# Mutations in a minibinder designed against an IS200/IS605 family transposase

Target, an IS200/IS605 family transposase from a Gemmatimonadota bacterium (possibly a single domain): MAAHSFVWIRVHCIWTTYRRQPWLDTDWRHQLYRCLSGIARRKGALLLCAGGVQDHIHLYLSLPPDRSIASLVNALKANSCRWIHATFPRRRLSAWQTGYAAFSVSKRSEQRLMSYILNQEAHHRREELQREMERFLDRHGLRPGASPGVLAASPRA

Starting binder, 63 residues: DDDDENKKVVKLMAEILEELKKVYGPEILNFEVEDGLVMVDVKPSAMNEIMDILFEEVEEELQ

Here is the predicted structure of the unmutated complex.
Amino acid sequence: MAAHSFVWIRVHCIWTTYRRQPWLDTDWRHQLYRCLSGIARRKGALLLCAGGVQDHIHLYLSLPPDRSIASLVNALKANSCRWIHATFPRRRLSAWQTGYAAFSVSKRSEQRLMSYILNQEAHHRREELQREMERFLDRHGLRPGASPGVLAASPRA
Amino acid sequence: DDDDENKKVVKLMAEILEELKKVYGPEILNFEVEDGLVMVDVKPSAMNEIMDILFEEVEEELQ
């Protein structure tokens, strides 16, 4: 984490198999999760939780500040599909559906923001002074990651 | 020190999943934790319900 930034981004991603075809079988599903974990790590993200059934998966991801969720999902889908085809030649028709759902998982905390602000006040002229900006960002539930493409399930805050 | 924060989230998930397993039973819900990754195994009929509960409870505990 950068010395002057606090970034906490967690996302619940869901996507399905192509046309909901039920090819995600239980006998290798954990291998897929390990593959997805490796892909995420190579992209600077972390996969903290995975689950799935025959036709869709749920992922809980921690994102770095410099990676969009769209870029990460594209890498996860493309590279895992390639891995599936290489590892299971009989599954070369297995594919993911285009699209995904993503919901922010907020760590909404007035105390967390206040702690960040207090640390900045100790260094006020030499780092940054952003109380007006952070007041604007957070006060009344404005931090729930209002991503344009996938706000349907919006954070509870 | 993101590693410490991530370990706390994984531990929280495992705690929530242990409680959910008591409610649903091992036929419906099981899980493993491996190298900081929680892998959840749920019967299809309960998958969305259980994952929603898990991630909602994680969000509540992190507020």

The site spanned a target sheet and a neighboring helix. The binder's strand 2 paired with the backbone of target L48 and A50, while side chains from both binder strands reached target H30, Y33 and R34 on the helix. Binder helices 1 and 2 lay across the sheet, meeting target residues that included H12, L48, C49, H58 and Y60. All structures and binding outcomes described here came from computational prediction rather than measurement.

## Helices 1 and 2 against the target's sheet

The first variant combined M to K at position 51 with F to W at position 55 and was predicted to diminish binding sharply. Both mutations lay in helix 2. K51 rested on target H58, as the methionine had. W55 kept the phenylalanine's contacts with target H12, C49 and Y60, reached H58 and added a backbone hydrogen bond with H12. However, the pose shifted, and binder N48 lost its hydrogen bond to target H58. The larger ring or the new charge may have fitted poorly, and the starting design remained the running best.

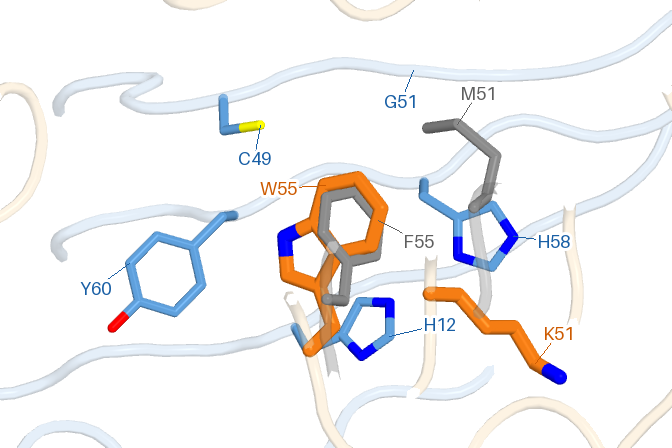
F to W at position 55 and M to K at position 51 near target H12, C49, H58 and Y60, with old side chains gray, new ones orange and target residues blue. In every panel, a dashed line is a polar contact in that particular model; the text counts only contacts that most of the models share.

L to I at position 62, near the end of helix 2, was predicted to be harmless but no help. The leucine had no consistent partner, whereas the isoleucine met target W8 in a shifted pose. The added contact brought no evident benefit, and the leucine stayed.

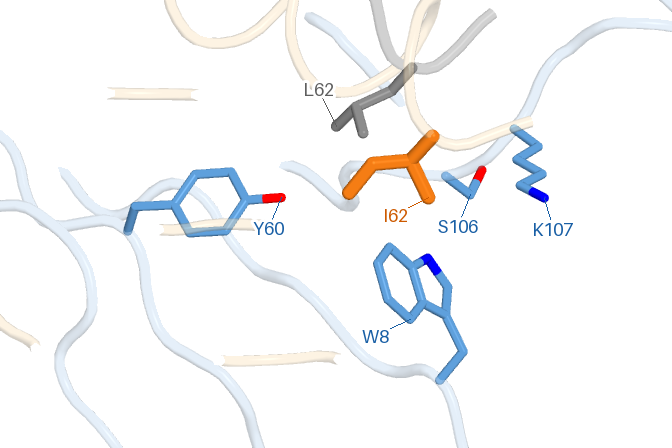
L to I at position 62, with target W8, Y60, S106 and K107.

In helix 1, M to L at position 13 was predicted to boost binding. The methionine had lain against target C49 and Y60, and the leucine lay against L48 and Y60. Elsewhere, binder M39 gained contact with target R34, and binder N48 with target H58. A shorter, less flexible hydrophobic side chain plausibly sat better on this greasy patch. The variant became the running best.

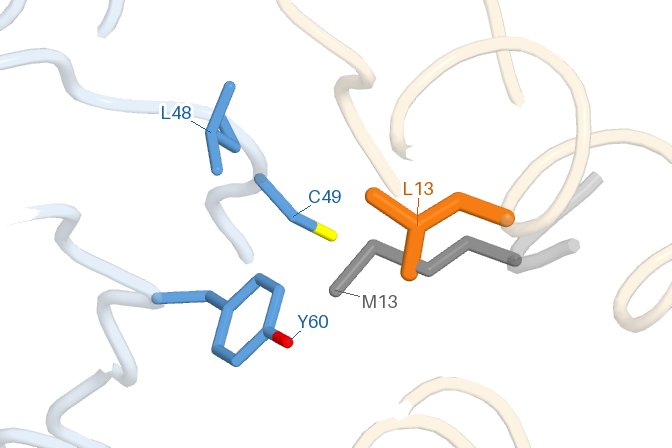
M to L at position 13, with target L48, C49 and Y60.

## The two strands and helix 2

A variant carrying E to Q at positions 34 and 59 was predicted to be very harmful. In strand 1, the salt bridge from E34 to target R34 became a neutral hydrogen bond. In helix 2, Q59 still hydrogen-bonded to target Y60 and added a bond to the V105 backbone, but no longer touched R10. Binder L13 also lost target Y60. Each mutation removed a negative charge beside an arginine, a likely cost, and neither was kept.

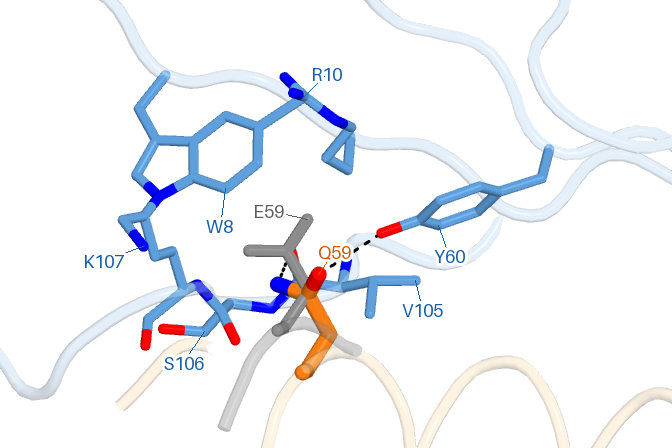
E to Q at position 59, with target R10, Y60 and V105.

Together, V to L at position 38 and F to L at position 55 were predicted to diminish binding greatly, and the pair was dropped. V38 had joined strand 2 to the backbone of target L48 and A50 while touching C49, and F55 had covered target H12, C49 and Y60. The variant could not be placed reliably, so its contacts offered no explanation. Leucine generally favors strands less than valine does, which may have contributed.

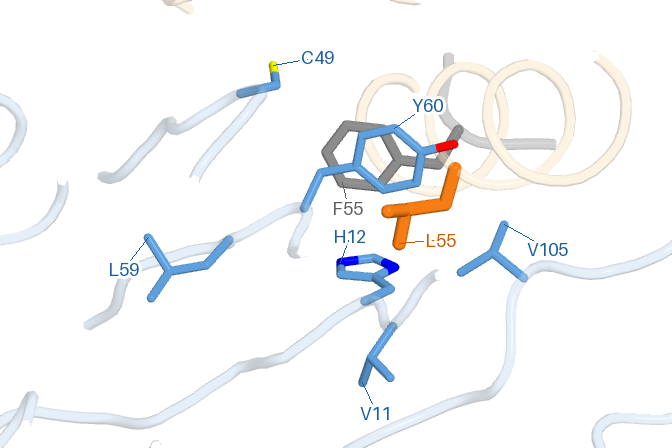
F to L at position 55, overlaid on the earlier pose, with target H12, C49, Y60 and V105.

V to A at position 38 with E to A at position 59 was predicted to do substantial harm. A38 preserved the backbone pairing and the contact with target C49. A59 touched only target V105, giving up R10 and the hydrogen bond to Y60, and binder L13 slid from target L48 and Y60 onto C49. Lost polar contacts and looser packing could each have mattered. The running best was unchanged.

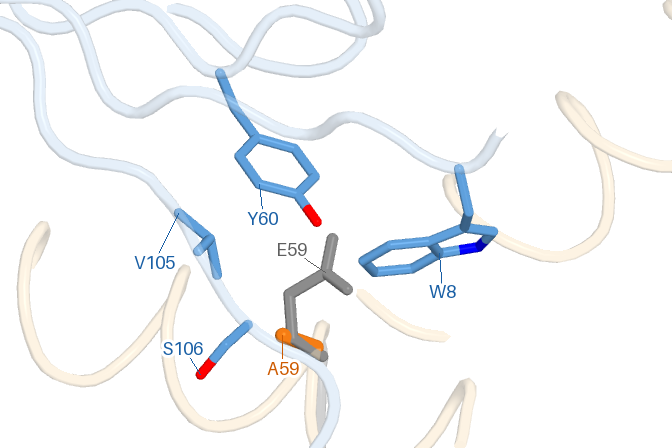
E to A at position 59, with the old binder overlaid on the new pose and target W8, Y60, V105 and S106 drawn.

Predicted binding was essentially unchanged by D to N at position 35, in the loop between the strands. Both side chains only grazed target R41, so the charge probably contributed little there. The aspartate was retained.

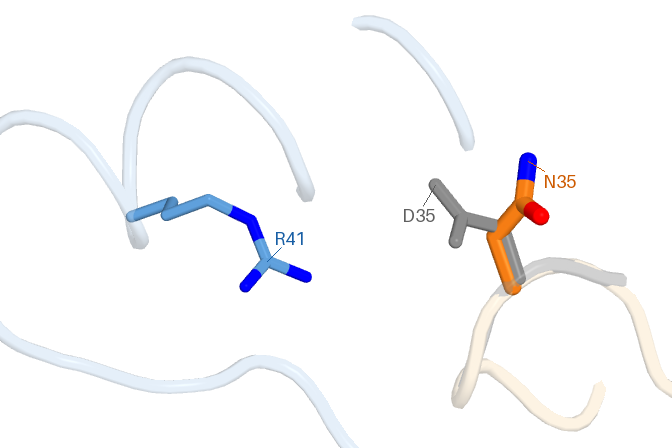
D to N at position 35, with target R41.

The next variant paired N to D at position 48 with F to I at position 55 and was predicted to be helpful. D48 kept the hydrogen bonds to target H56 and H58, for which a carboxylate can be a strong acceptor. I55 held target H12 and Y60 and exchanged C49 for V105, a natural partner for an aliphatic side chain. Near the N terminus, binder D2, N6 and V9 gained contacts with target W8, S62 and Y60, respectively. Neither mutation could be credited alone, and both entered the running best.

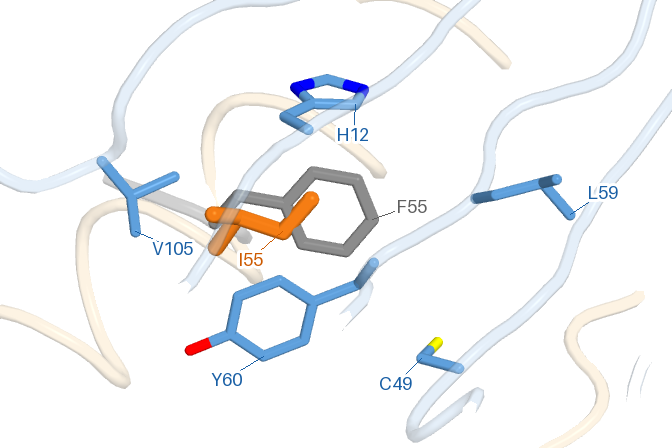
F to I at position 55, with target H12, C49, Y60 and V105.

A large drop in binding was predicted for L to I at position 37 with D to E at position 41, both in strand 2. L37 had nestled among target Y33, L47 and C49, whereas I37 touched only S37 and L47. D41 had hydrogen-bonded to target H30, but the longer glutamate merely brushed T26. Both sites seemed sensitive to geometry even when the chemistry was conserved, and the variant was set aside.

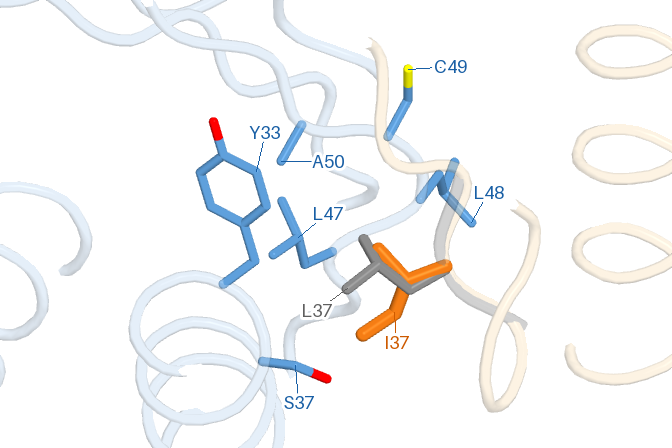
L to I at position 37, with the old binder overlaid on the new pose and target Y33, S37, L47 and C49 drawn.

L to F at position 37 with V to A at position 40 was predicted to be strongly harmful. A40 maintained the backbone hydrogen bond to target A50. F37 kept target Y33 and L47 and spread onto R34, S37 and L48, but left C49. The recently gained contacts of binder D2, N6 and V9 disappeared, although V9 met target L48 instead. The ring may have unseated the binder, or alanine may have weakened the strand. Neither mutation was carried forward.

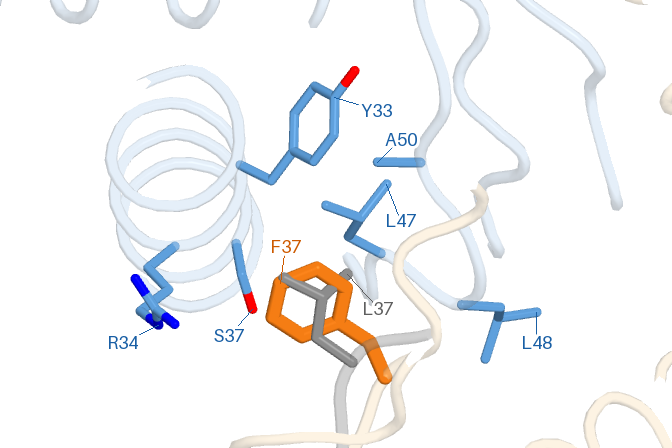
L to F at position 37, with the old binder overlaid on the new pose and target Y33, R34, S37, L47 and L48 drawn.

## Along helix 2

D to A at position 52 was predicted to leave binding about the same. The aspartate had only skimmed target H12, and the alanine had no stable partner. Binder D2 lost target W8 at no apparent cost. Position 52 seemed peripheral, and the aspartate remained.

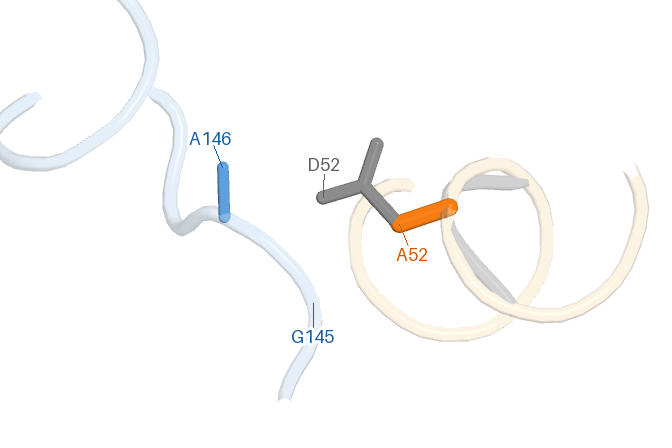
D to A at position 52, with the old binder overlaid on the new pose and target G145 and A146 drawn.

Combining I to L at position 55 with E to D at position 59 was predicted to diminish binding. L55 kept target H12 and Y60 but lost V105. In the running best, E59 formed a salt bridge with target R10 and a hydrogen bond with Y60. D59 made neither, lying against V105 and S106 and bonding to the K107 backbone instead. The shorter acid probably lacked the necessary reach, although the leucine may have shared the cost. The pair was not adopted.

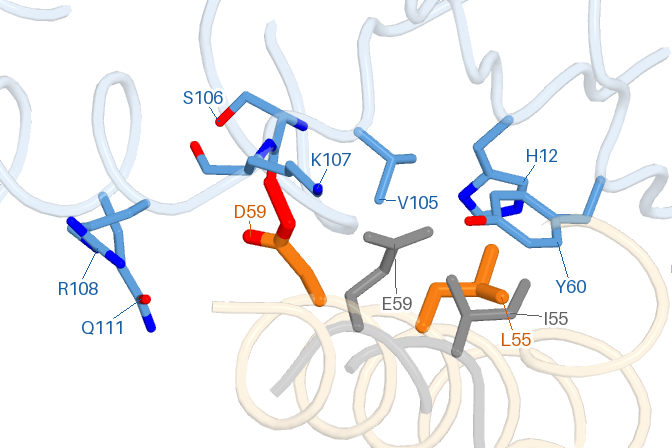
I to L at position 55 and E to D at position 59, with target H12, Y60, V105, S106 and K107.

For E to R at position 59 with E to D at position 60, the prediction was a steep loss of binding. Neither acid at position 60 engaged the target consistently. R59 gave up the bonds to target R10 and Y60 and brought its positive charge close to target R108. The charge reversal was therefore the likelier cause, though it was not tested alone, and both glutamates stayed.

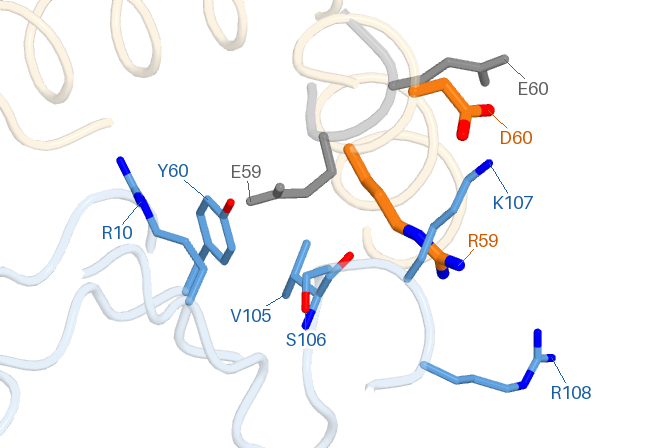
E to R at position 59 and E to D at position 60, with target R10, Y60, V105 and R108.

P to Y at position 44 with I to K at position 53 was predicted to boost binding. The proline had touched only target V53. The tyrosine extended over V53 and the loop residues Q54 and D55, and hydrogen-bonded to R20 and D55. Position 53 had no regular target contact before or after. Farther away, binder E5 formed a salt bridge with target R112, and binder E59 gained packing and a backbone hydrogen bond at target K107 while packing less on R10. The contacts pointed to the tyrosine, whose ring and hydroxyl suited this partly polar edge, but an indirect effect of the lysine remained possible. The running best took both mutations.

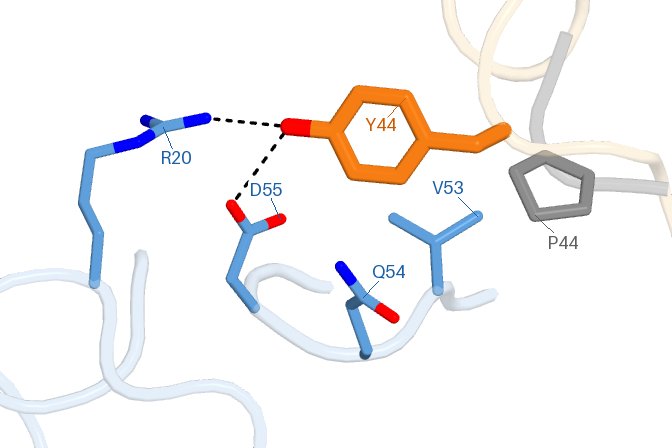
P to Y at position 44, with target R20, V53, Q54 and D55.

On its own, L to F at position 62 was predicted to be highly harmful and was discarded. The leucine had lightly touched target R10, Y60, S109 and R112, and the phenylalanine grazed only R10. The new links from binder E5 to target R112 and from binder E59 to target K107 were lost. Since isoleucine had been tolerated in an earlier design, the ring's bulk may have disturbed these nearby contacts.

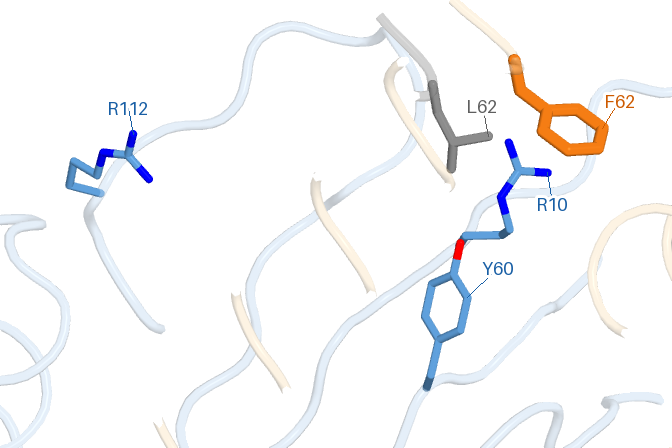
L to F at position 62, with target R10, Y60 and R112.

## Strand 2 beside the target's helix

L to W at position 37 was predicted to diminish binding. Like phenylalanine, tryptophan kept target Y33 and L47, added R34, S37 and L48, and lost C49. Binder V38 also lost target C49, binder E34 stopped packing against target R34, and the salt bridge from binder E5 to target R112 broke. Every replacement at position 37 had forfeited C49, suggesting that leucine's shape fitted better than a broader surface did. L37 was kept.

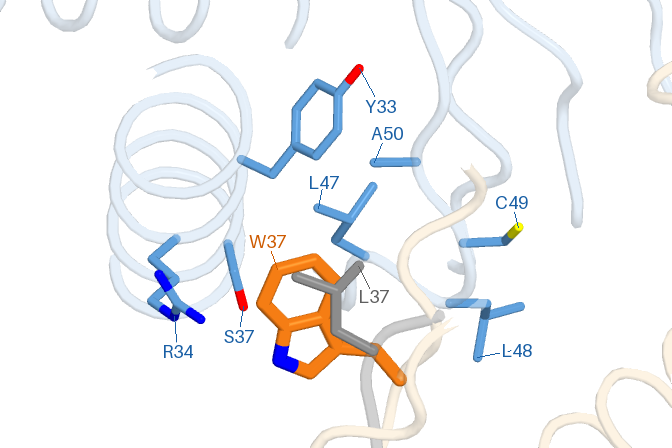
L to W at position 37, with target Y33, R34, S37, L47, L48 and C49.

The mutation M to S at position 39 was predicted to be harmless, with no gain. Serine touched target H30 and Y33 just as methionine had, so a long hydrophobic side chain appeared unnecessary there. The running best retained methionine.

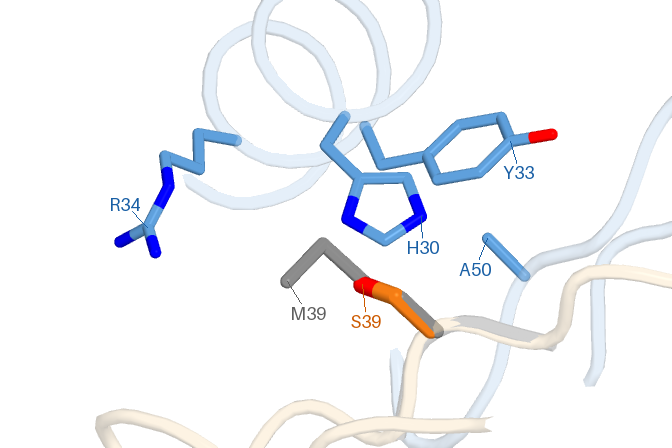
M to S at position 39, with target H30, Y33, R34 and A50.

## The final design

The overall best design carried M to L at position 13, P to Y at position 44, N to D at position 48, I to K at position 53 and F to I at position 55. It was predicted to bind far better than the starting design, with a confidently modelled interface.

Final binder: DDDDENKKVVKLLAEILEELKKVYGPEILNFEVEDGLVMVDVKYSAMDEIMDKLIEEVEEELQ

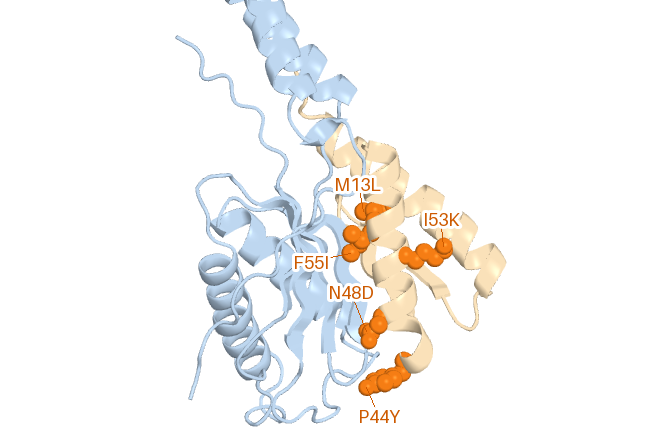
The whole final complex, with the target pale blue, the binder pale orange and the side chains that differ from the start as orange spheres.

## What the target wants from a binder

The predictions favored a strand paired with the backbone of target L48 and A50 through binder V38 and V40, with leucine at position 37 seated among target Y33, L47 and C49. On the sheet around target Y60, they favored medium-sized aliphatic side chains: leucine at position 13 and, with less certainty, isoleucine at position 55.

Around this core, the preferred designs placed acids against arginines and histidines. Binder E34 met target R34, binder D41 met target H30, binder D48 met target H56 and H58, and binder E59 met target R10 and Y60. Tyrosine at position 44 extended the interface to target R20 and D55. These preferences rested on paired mutations, so their individual contributions remained uncertain.

The predictions argued against aromatic rings at positions 37 and 62. They also disfavored variants that put tryptophan or leucine at position 55, replaced V38 or V40, neutralized E34, lengthened D41, or shortened, neutralized or reversed the acid at position 59. Positions 35, 39 and 52 each accepted the substitution tried and appeared to offer the most freedom.